A protein surface that mixes carboxylates with exposed hydrocarbon poses a double problem: a partner must cover the nonpolar groups without stranding charges away from water. This site on D,D-heptose 1,7-bisphosphate phosphatase is such a surface, with an acidic helix beside a strand bearing leucine and tyrosines. The binder is a nanobody, numbered sequentially rather than by an antibody scheme. Every structure and verdict on binding here is computed, not measured.

Target: MKQKAIFLDRDGTLNIDHGYVHQIDDFEFIEGVIPTLRKLKQMGYLLVLVTNQSGIARGYFTEDQFLQLTEWFDWSLAEQGIDFDGLYYCPHHPDGIGEYKEDCDCRKPKAGMFIQAINDLNIDPTKSIMVGDKLEDLLAAENAGVKTKILVKTGKPVTDEGIKKADFVLDSLVDLPKML

Starting nanobody: EVQLQASGGGLVQAGGSLRLSCAASGRISLASTWAWFRQAPGKEREFVTAIRGVGGRTSYTDSVKGRFTISRDNAKNTVYLEMNSLKPEDTAVYYCATTTSYNGDGYYSPEDYDYWGQGTQVTVSS

Structure prediction before any mutation:
């Protein structure tokens, strides 16, 4: 049977967006996010991270540094009873450096990370939700056929275009379980 | 102490197909890399393919590109190797391996891996 999923942006949705967060000491979960993730899992949703990481492409940090942080993220949540089901990122940017200079299919607002997750995890996008803090998050989800697009106010300032594209605008991811 | 159990080997005619499985006894980090290596009689263990957990990037040795496909089922803590268009030179014991944690970008060498399966024999006849 196909699964229902919550697709999640990282910076500005799960953690405070300090800019190019790539170190454990700089990673700070937004207030209430951890118990919220646990609640969403209990409601039967897969949890899927989909994050643009252009800092890799711009040379501000390495892919290895990002992968080390991501492993800490995975184990840190697992220790609290929260098993993420998939972790997807885009290290590319058209203006990037070296091997990361690419106009790829995975960078949001393109749908590549979502499509890969849908295939890998047997997800029904029509029963699934995207939560992000930027218009590009919502556009990527729409391009992948994800039914519900949610904008949160915990990251980048919301825009009129983002509000119009969103099915719902929430103060925080913390408010999502109330709607389900 | 994670244990890896490889299975699915056997005898097949040239041009045939096999699917290998490798299951872990416990949770493996989603960031861990999984790989398949193989060892033919009288030869050293050689890299066949790897899949990185984050992003699902795959790598293949040149001799198997287009014929072999690695995949991962995170819910089952299992990695697979789909082998198509098999050749007699693919005859070997196939070993699966994984890392317990992220340890850099190395994945070609046996020393890059922390846990190893016992191996499963693949024999391809002419």
């Amino acid at each position: 049977m196909k699964q229902k999923a919550i697709f999640l942006d990282r910076d500005g949705t799960l953690n405070i967006d300090h800019g190019y967060v790539h170190q454990i000491d700089d990673f700070e979960f937004i207030e209430g996010v951890i118990p919220t993730l646990r609640k969403l899992k209990q409601m039967g949703y897969l949890l899927v991270l989909v994050t643009n990481q252009s800092g890799i492409a711009r040379g501000y940090f390495t892919e290895d540094q990002f992968l080390q942080l991501t492993e800490w993220f995975d184990w840190s949540l697992a220790e609290q009873g929260i098993d993420f089901d998939g972790l997807y990122y885009c290290p590319h940017h058209p203006d990037g450096i070296g091997e990361y200079k690419e106009d790829c299919d995975c960078r949001k607002p393109k749908a590549g990370m979502f499509i890969q997750a849908i295939n890998d995890l047997n997800i029904d996008p029509t029963k699934s939700i995207m939560v992000g803090d930027k218009l590009e998050d919502l556009l990527a989800a729409e391009n992948a056929g994800v039914k519900t697009k949610i904008l949160v106010k915990t990251g980048k300032p919301v825009t009129d275009e983002g509000i119009k594209k969103a099915d719902f605008v929430l103060d925080s991811l913390v408010d999502l379980p109330k709607m389900l | 102490e994670v244990q890896l159990q490889a299975s699915g080997g056997g005898l097949v005619q040239a041009g045939g197909s096999l699917r290998l499985s490798c299951a872990a006894s416990g949770r493996i980090s989603l960031a861990s890399t999984w790989a398949w290596f193989r060892q033919a009689p009288g030869k050293e263990r050689e890299f066949v393919t790897a899949i990185r957990g984050v992003g699902g990037r795959t790598s293949y040795t040149d001799s198997v590109k287009g014929r072999f496909t690695i995949s991962r089922d995170n819910a089952k803590n299992t990695v697979y190797l789909e082998m198509n268009s098999l050749k007699p030179e693919d005859t070997a014991v196939y070993y699966c391996a994984t890392t317990t944690s992220y340890n850099g970008d190395g994945y070609y060498s046996p020393e890059d891996y922390d846990y190893w399966g016992q191996g499963t024999q693949v024999t391809v006849s002419s």

Initially, CDR1 lies near the target's D74 and W75, CDR2 spans helix and strand, and CDR3 meets the helix around D64. Each step modifies the parent sequence, the best design up to that point.

## Step 1: G56S

G56, in CDR2, only grazes the target's Q116. Binding is evaluated for G56S, which is predicted to help, and the serine is kept. It lies lightly against target Y88, Q116 and D120, contacts too faint to explain the gain.

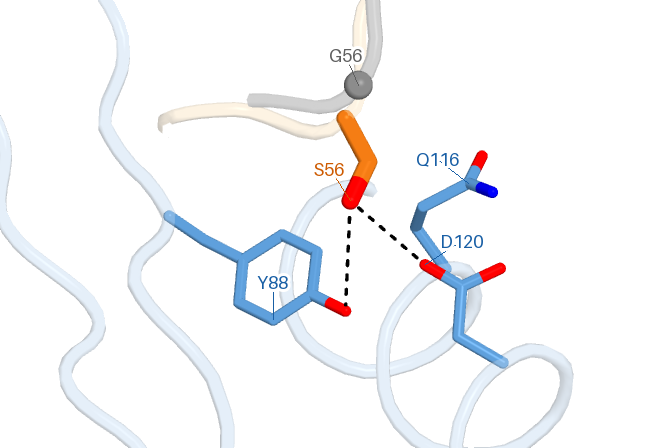
G56S, with the old residue in gray, the new in orange, and target Y88, Q116 and D120 in blue. Here and below, any dashes link polar atoms that lie close in one sampled model; the text counts only contacts that most of the models share.

## Step 2: A31T+G55Q

A31 in CDR1 rests on target E71, while G55 in CDR2 shares a main-chain hydrogen bond with target L87. When A31T+G55Q enters the parent sequence, modelled binding improves, and both substitutions carry forward.

T31 adds contact with target T70. Q55 retains the main-chain bond, lies along target Y88 and Y89, and hydrogen-bonds to the Y89 backbone, while its own backbone bonds to target Q116. Either substitution, or both, could account for the gain.

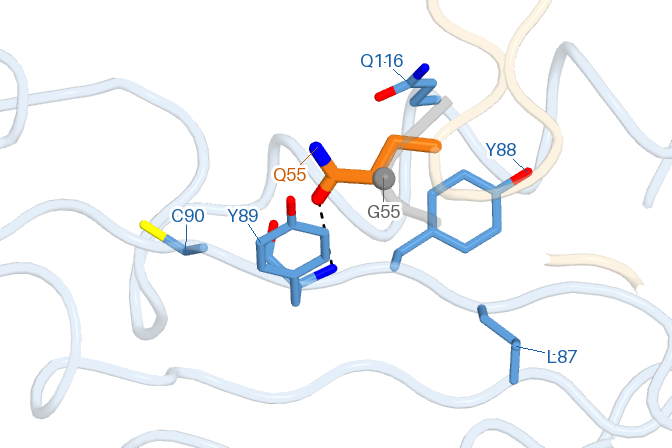
G55Q beside target L87, Y88, Y89, C90 and Q116.

## Step 3: Q55M

The binder's Q55 meets the target strand through both packing and hydrogen bonds. In silico, the Q55M variant's affinity falls far below that of the parent sequence, so glutamine stays. No reliable bound arrangement emerges. Methionine has similar length but no amide, which suggests that the polar link to the target's Y89 backbone matters.

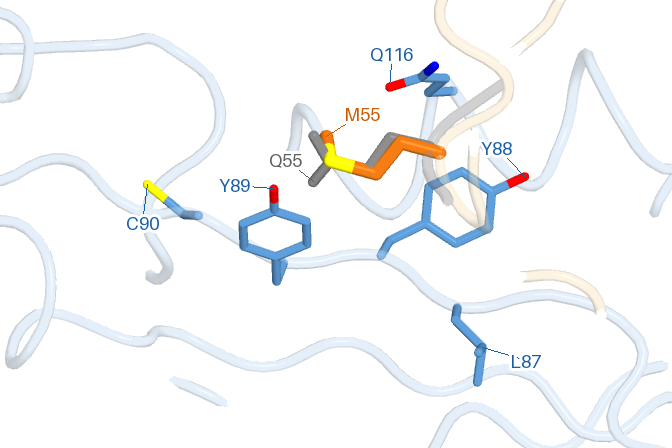
Q55M superimposed on the parent's pose, near target L87, Y88, Y89 and Q116.

## Step 4: T100I

T100, in CDR3, sits at the fringe of target E71 and W75. The prediction for T100I is a probable wash, and threonine remains. Isoleucine merely brushes E71, apparently too distant to bury its extra hydrocarbon against the target.

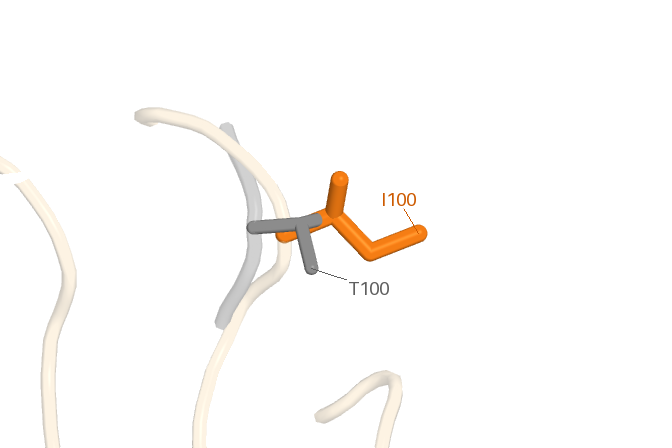
T100I, with no target residue near enough to be drawn.

## Step 5: S29G

S29, in CDR1, hydrogen-bonds to target D74 and leans on W75. Evaluated computationally, S29G helps binding and joins the parent sequence. Glycine only skims those two residues, so the contacts do not explain the improvement. Its backbone freedom may let the loop settle more comfortably.

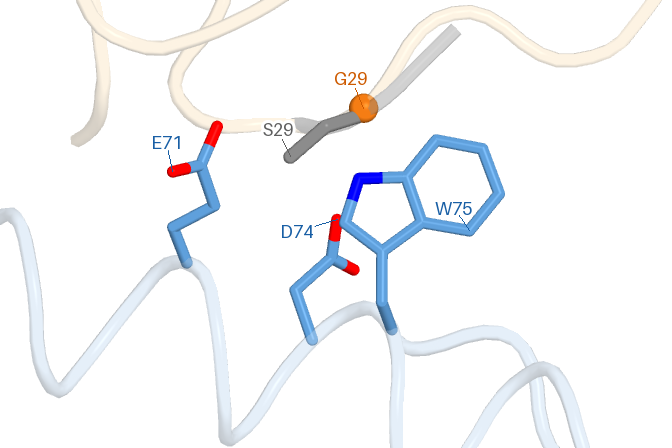
S29G beside target E71, D74 and W75.

## Step 6: L30F

The binder's L30 nestles against target D74, F84 and L87, with a hydrogen bond from its backbone to D74. When L30F is introduced, predicted binding is essentially unchanged, and leucine stays. Phenylalanine keeps these contacts and also reaches target D85 and G86. Leucine presumably already covers the useful nonpolar surface.

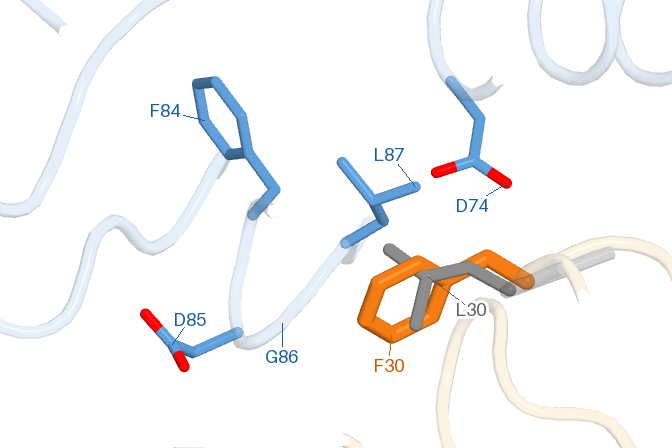
L30F among target D74, F84, D85, G86 and L87.

## Step 7: S101L

S101, in CDR3, makes only glancing contact with target E71. The S101L variant's computed affinity is on par with the parent sequence, which stands. Leucine does press against E71, but hydrocarbon beside a carboxylate probably earns little.

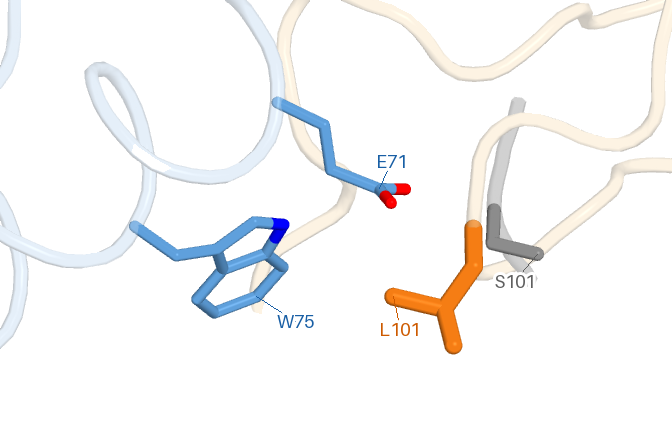
S101L near target E71 and W75.

## Step 8: Y102H

Y102, in CDR3, lies across target D64, L67 and Q68, hydrogen-bonding to D64 and, through its backbone, to E71. For Y102H, the modelled verdict is probably no difference, and it is not adopted. Histidine keeps the bond to D64 and the packing with L67 and Q68, but loses the D64 packing and the E71 bond. A smaller ring seems sufficient.

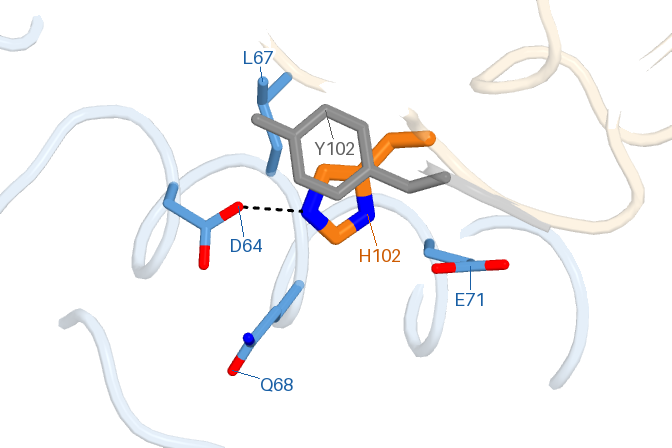
Y102H beside target D64, L67, Q68 and E71.

## Step 9: V54P+Y102F

V54, in CDR2, sits on the target's hydrophobic cluster of L67, L87 and Y89, and the binder's Y102 offers its hydroxyl to target D64. On evaluation, V54P+Y102F helps predicted binding, and both substitutions are retained.

P54 touches the same cluster. F102 gives up the D64 hydrogen bond but preserves tyrosine's other contacts, and the binder's Q55 loses its main-chain bond to target L87. Proline may stiffen CDR2 in a suitable shape, although the two contributions cannot be separated.

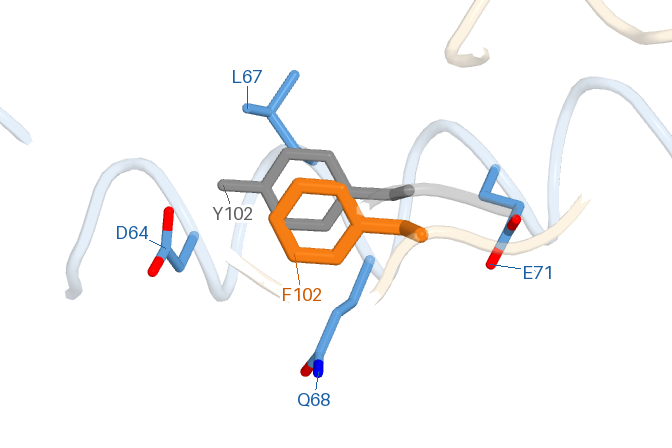
Y102F beside target D64, L67, Q68 and E71.

## Step 10: L30N+P54H

The binder's L30 contacts target D74, F84, G86 and L87, while P54 covers target L67, L87 and Y89. When L30N+P54H is introduced, expected binding weakens drastically, and the pair is discarded. The variant cannot be placed with confidence. Polar groups probably suit this largely nonpolar patch poorly, but either substitution could be responsible.

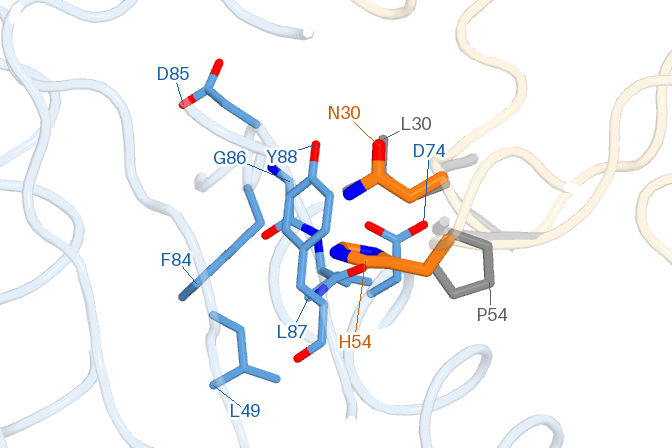
L30N+P54H overlaid on the parent's pose, with target residues including D74, F84, L87 and Y88.

## Step 11: I28P

I28, in CDR1, scarcely reaches target W75. In silico, the I28P variant's affinity declines steeply, so isoleucine remains.

Proline's contact is equally faint, but its neighbours' contacts change. The binder's R27 leaves target W75 and A78, gaining packing with D83 and a hydrogen bond to the F84 backbone, and the binder's L30 loses target L87. Proline likely distorts the loop that positions both side chains.

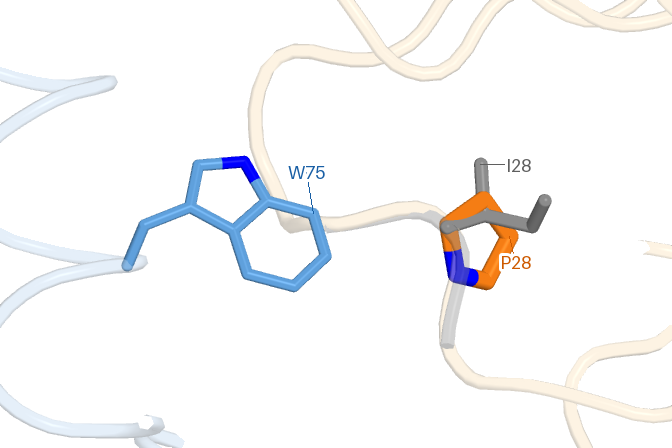
I28P near target W75.

## Step 12: R27K

The binder's R27 forms salt bridges with target D74 and D83 and lies against W75 and A78. The prediction for R27K is a probable impairment, and arginine is kept. Lysine has the same partners, although the binder's L30 slips off target L87. Charge alone seems insufficient: the broad, flat guanidinium group may hold the loop in better register.

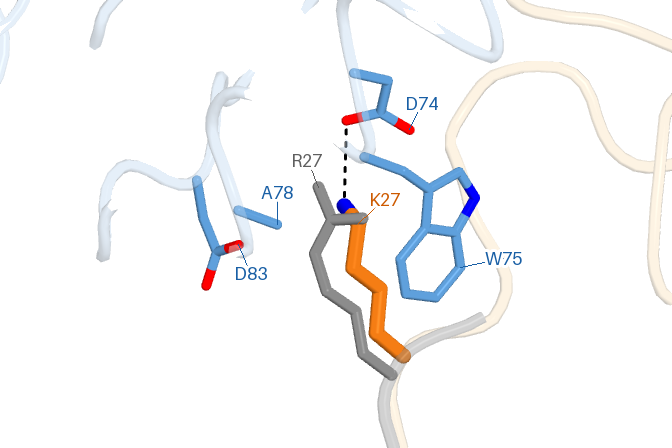
R27K among target D74, W75, A78 and D83.

## Step 13: S101R

The binder's S101 still lies just within reach of target E71. Evaluation of S101R finds that it neither helps nor hurts modelled binding, so serine stays. Arginine forms no salt bridge and only grazes E71. As with leucine, the position appears too peripheral to matter much.

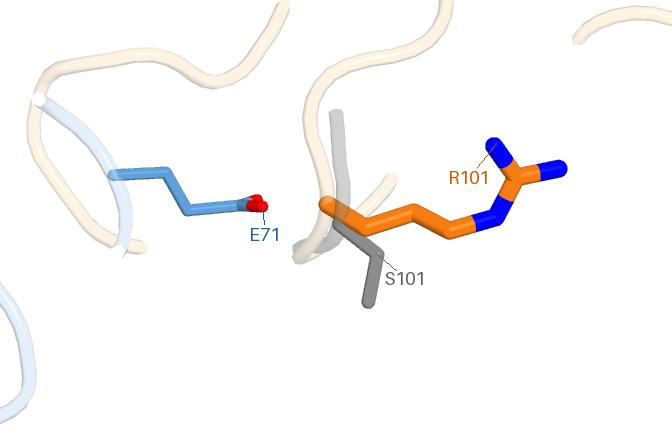
S101R near target E71.

## Step 14: F102R

The binder's F102 covers target D64, L67 and Q68, with its backbone bonded to E71. With F102R introduced, predicted binding is left about the same, and the parent sequence stands. Arginine retains only the L67 packing and the backbone bond. Together with the histidine result, this suggests a tolerant position.

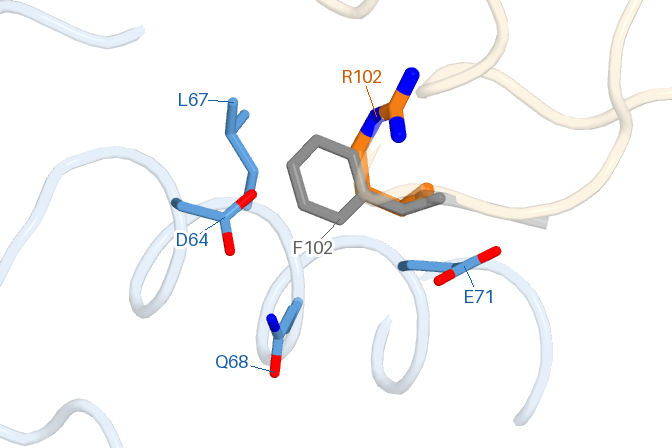
F102R beside target D64, L67, Q68 and E71.

## Step 15: T31Y+R57K

The binder's T31 fits against target T70 and E71, and R57 in CDR2 forms a salt bridge with target E63. The computed affinity of T31Y+R57K drops far below the parent's, and neither substitution is kept. No dependable pose is available to inspect. Tyrosine may crowd the helix, or lysine may pair less well with E63, but the cause remains unresolved.

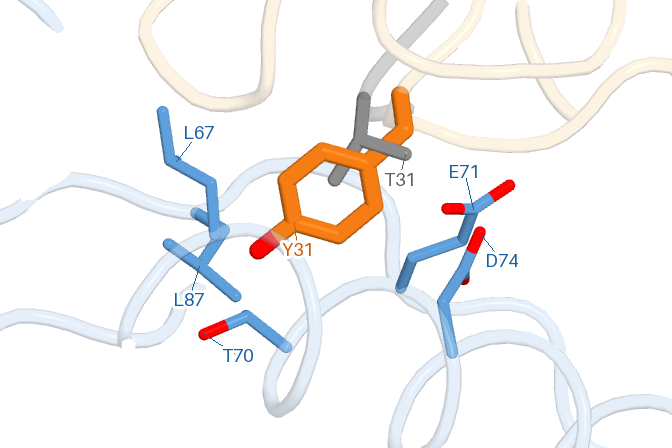
T31Y placed on the parent's pose, near target L67, T70, E71, D74 and L87.

## What the site asks of a binder

The best design overall carries S29G+A31T+V54P+G55Q+G56S+Y102F. It is predicted to bind far better than the starting nanobody, through a confidently modelled interface.

Final nanobody: EVQLQASGGGLVQAGGSLRLSCAASGRIGLTSTWAWFRQAPGKEREFVTAIRGPQSRTSYTDSVKGRFTISRDNAKNTVYLEMNSLKPEDTAVYYCATTTSFNGDGYYSPEDYDYWGQGTQVTVSS

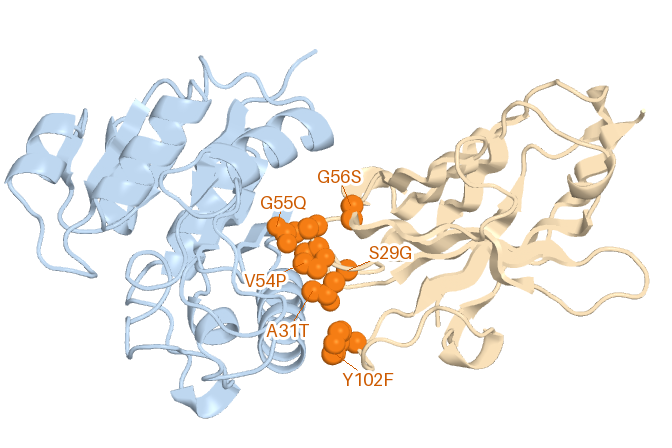
The final complex, with the target in pale blue, the binder in pale orange, and side chains that differ from the start as orange spheres.

The predictions favor a nonpolar centre flanked by charge pairs. At the centre, binder position 30 takes leucine or phenylalanine against target F84 and L87, and P54 covers target L67, L87 and Y89. On the flanks, the binder's R27, preferred over lysine, bridges target D74 and D83, while R57 pairs with target E63. Glutamine at binder position 55 supplies an amide for the target's Y89 backbone, and the compact T31 fits against the helix.

Glycine at binder position 29 and serine at 56 are also favored, despite little direct contact. Position 102 lies on target L67 and accepts varied side chains, while the larger residues tried at 100 and 101 bring no predicted benefit.

The models argue against proline at 28 and methionine at 55. They also disfavor polar residues at 30 and 54 together, and tyrosine at 31 combined with lysine at 57, with the caveat that these were tested only as pairs.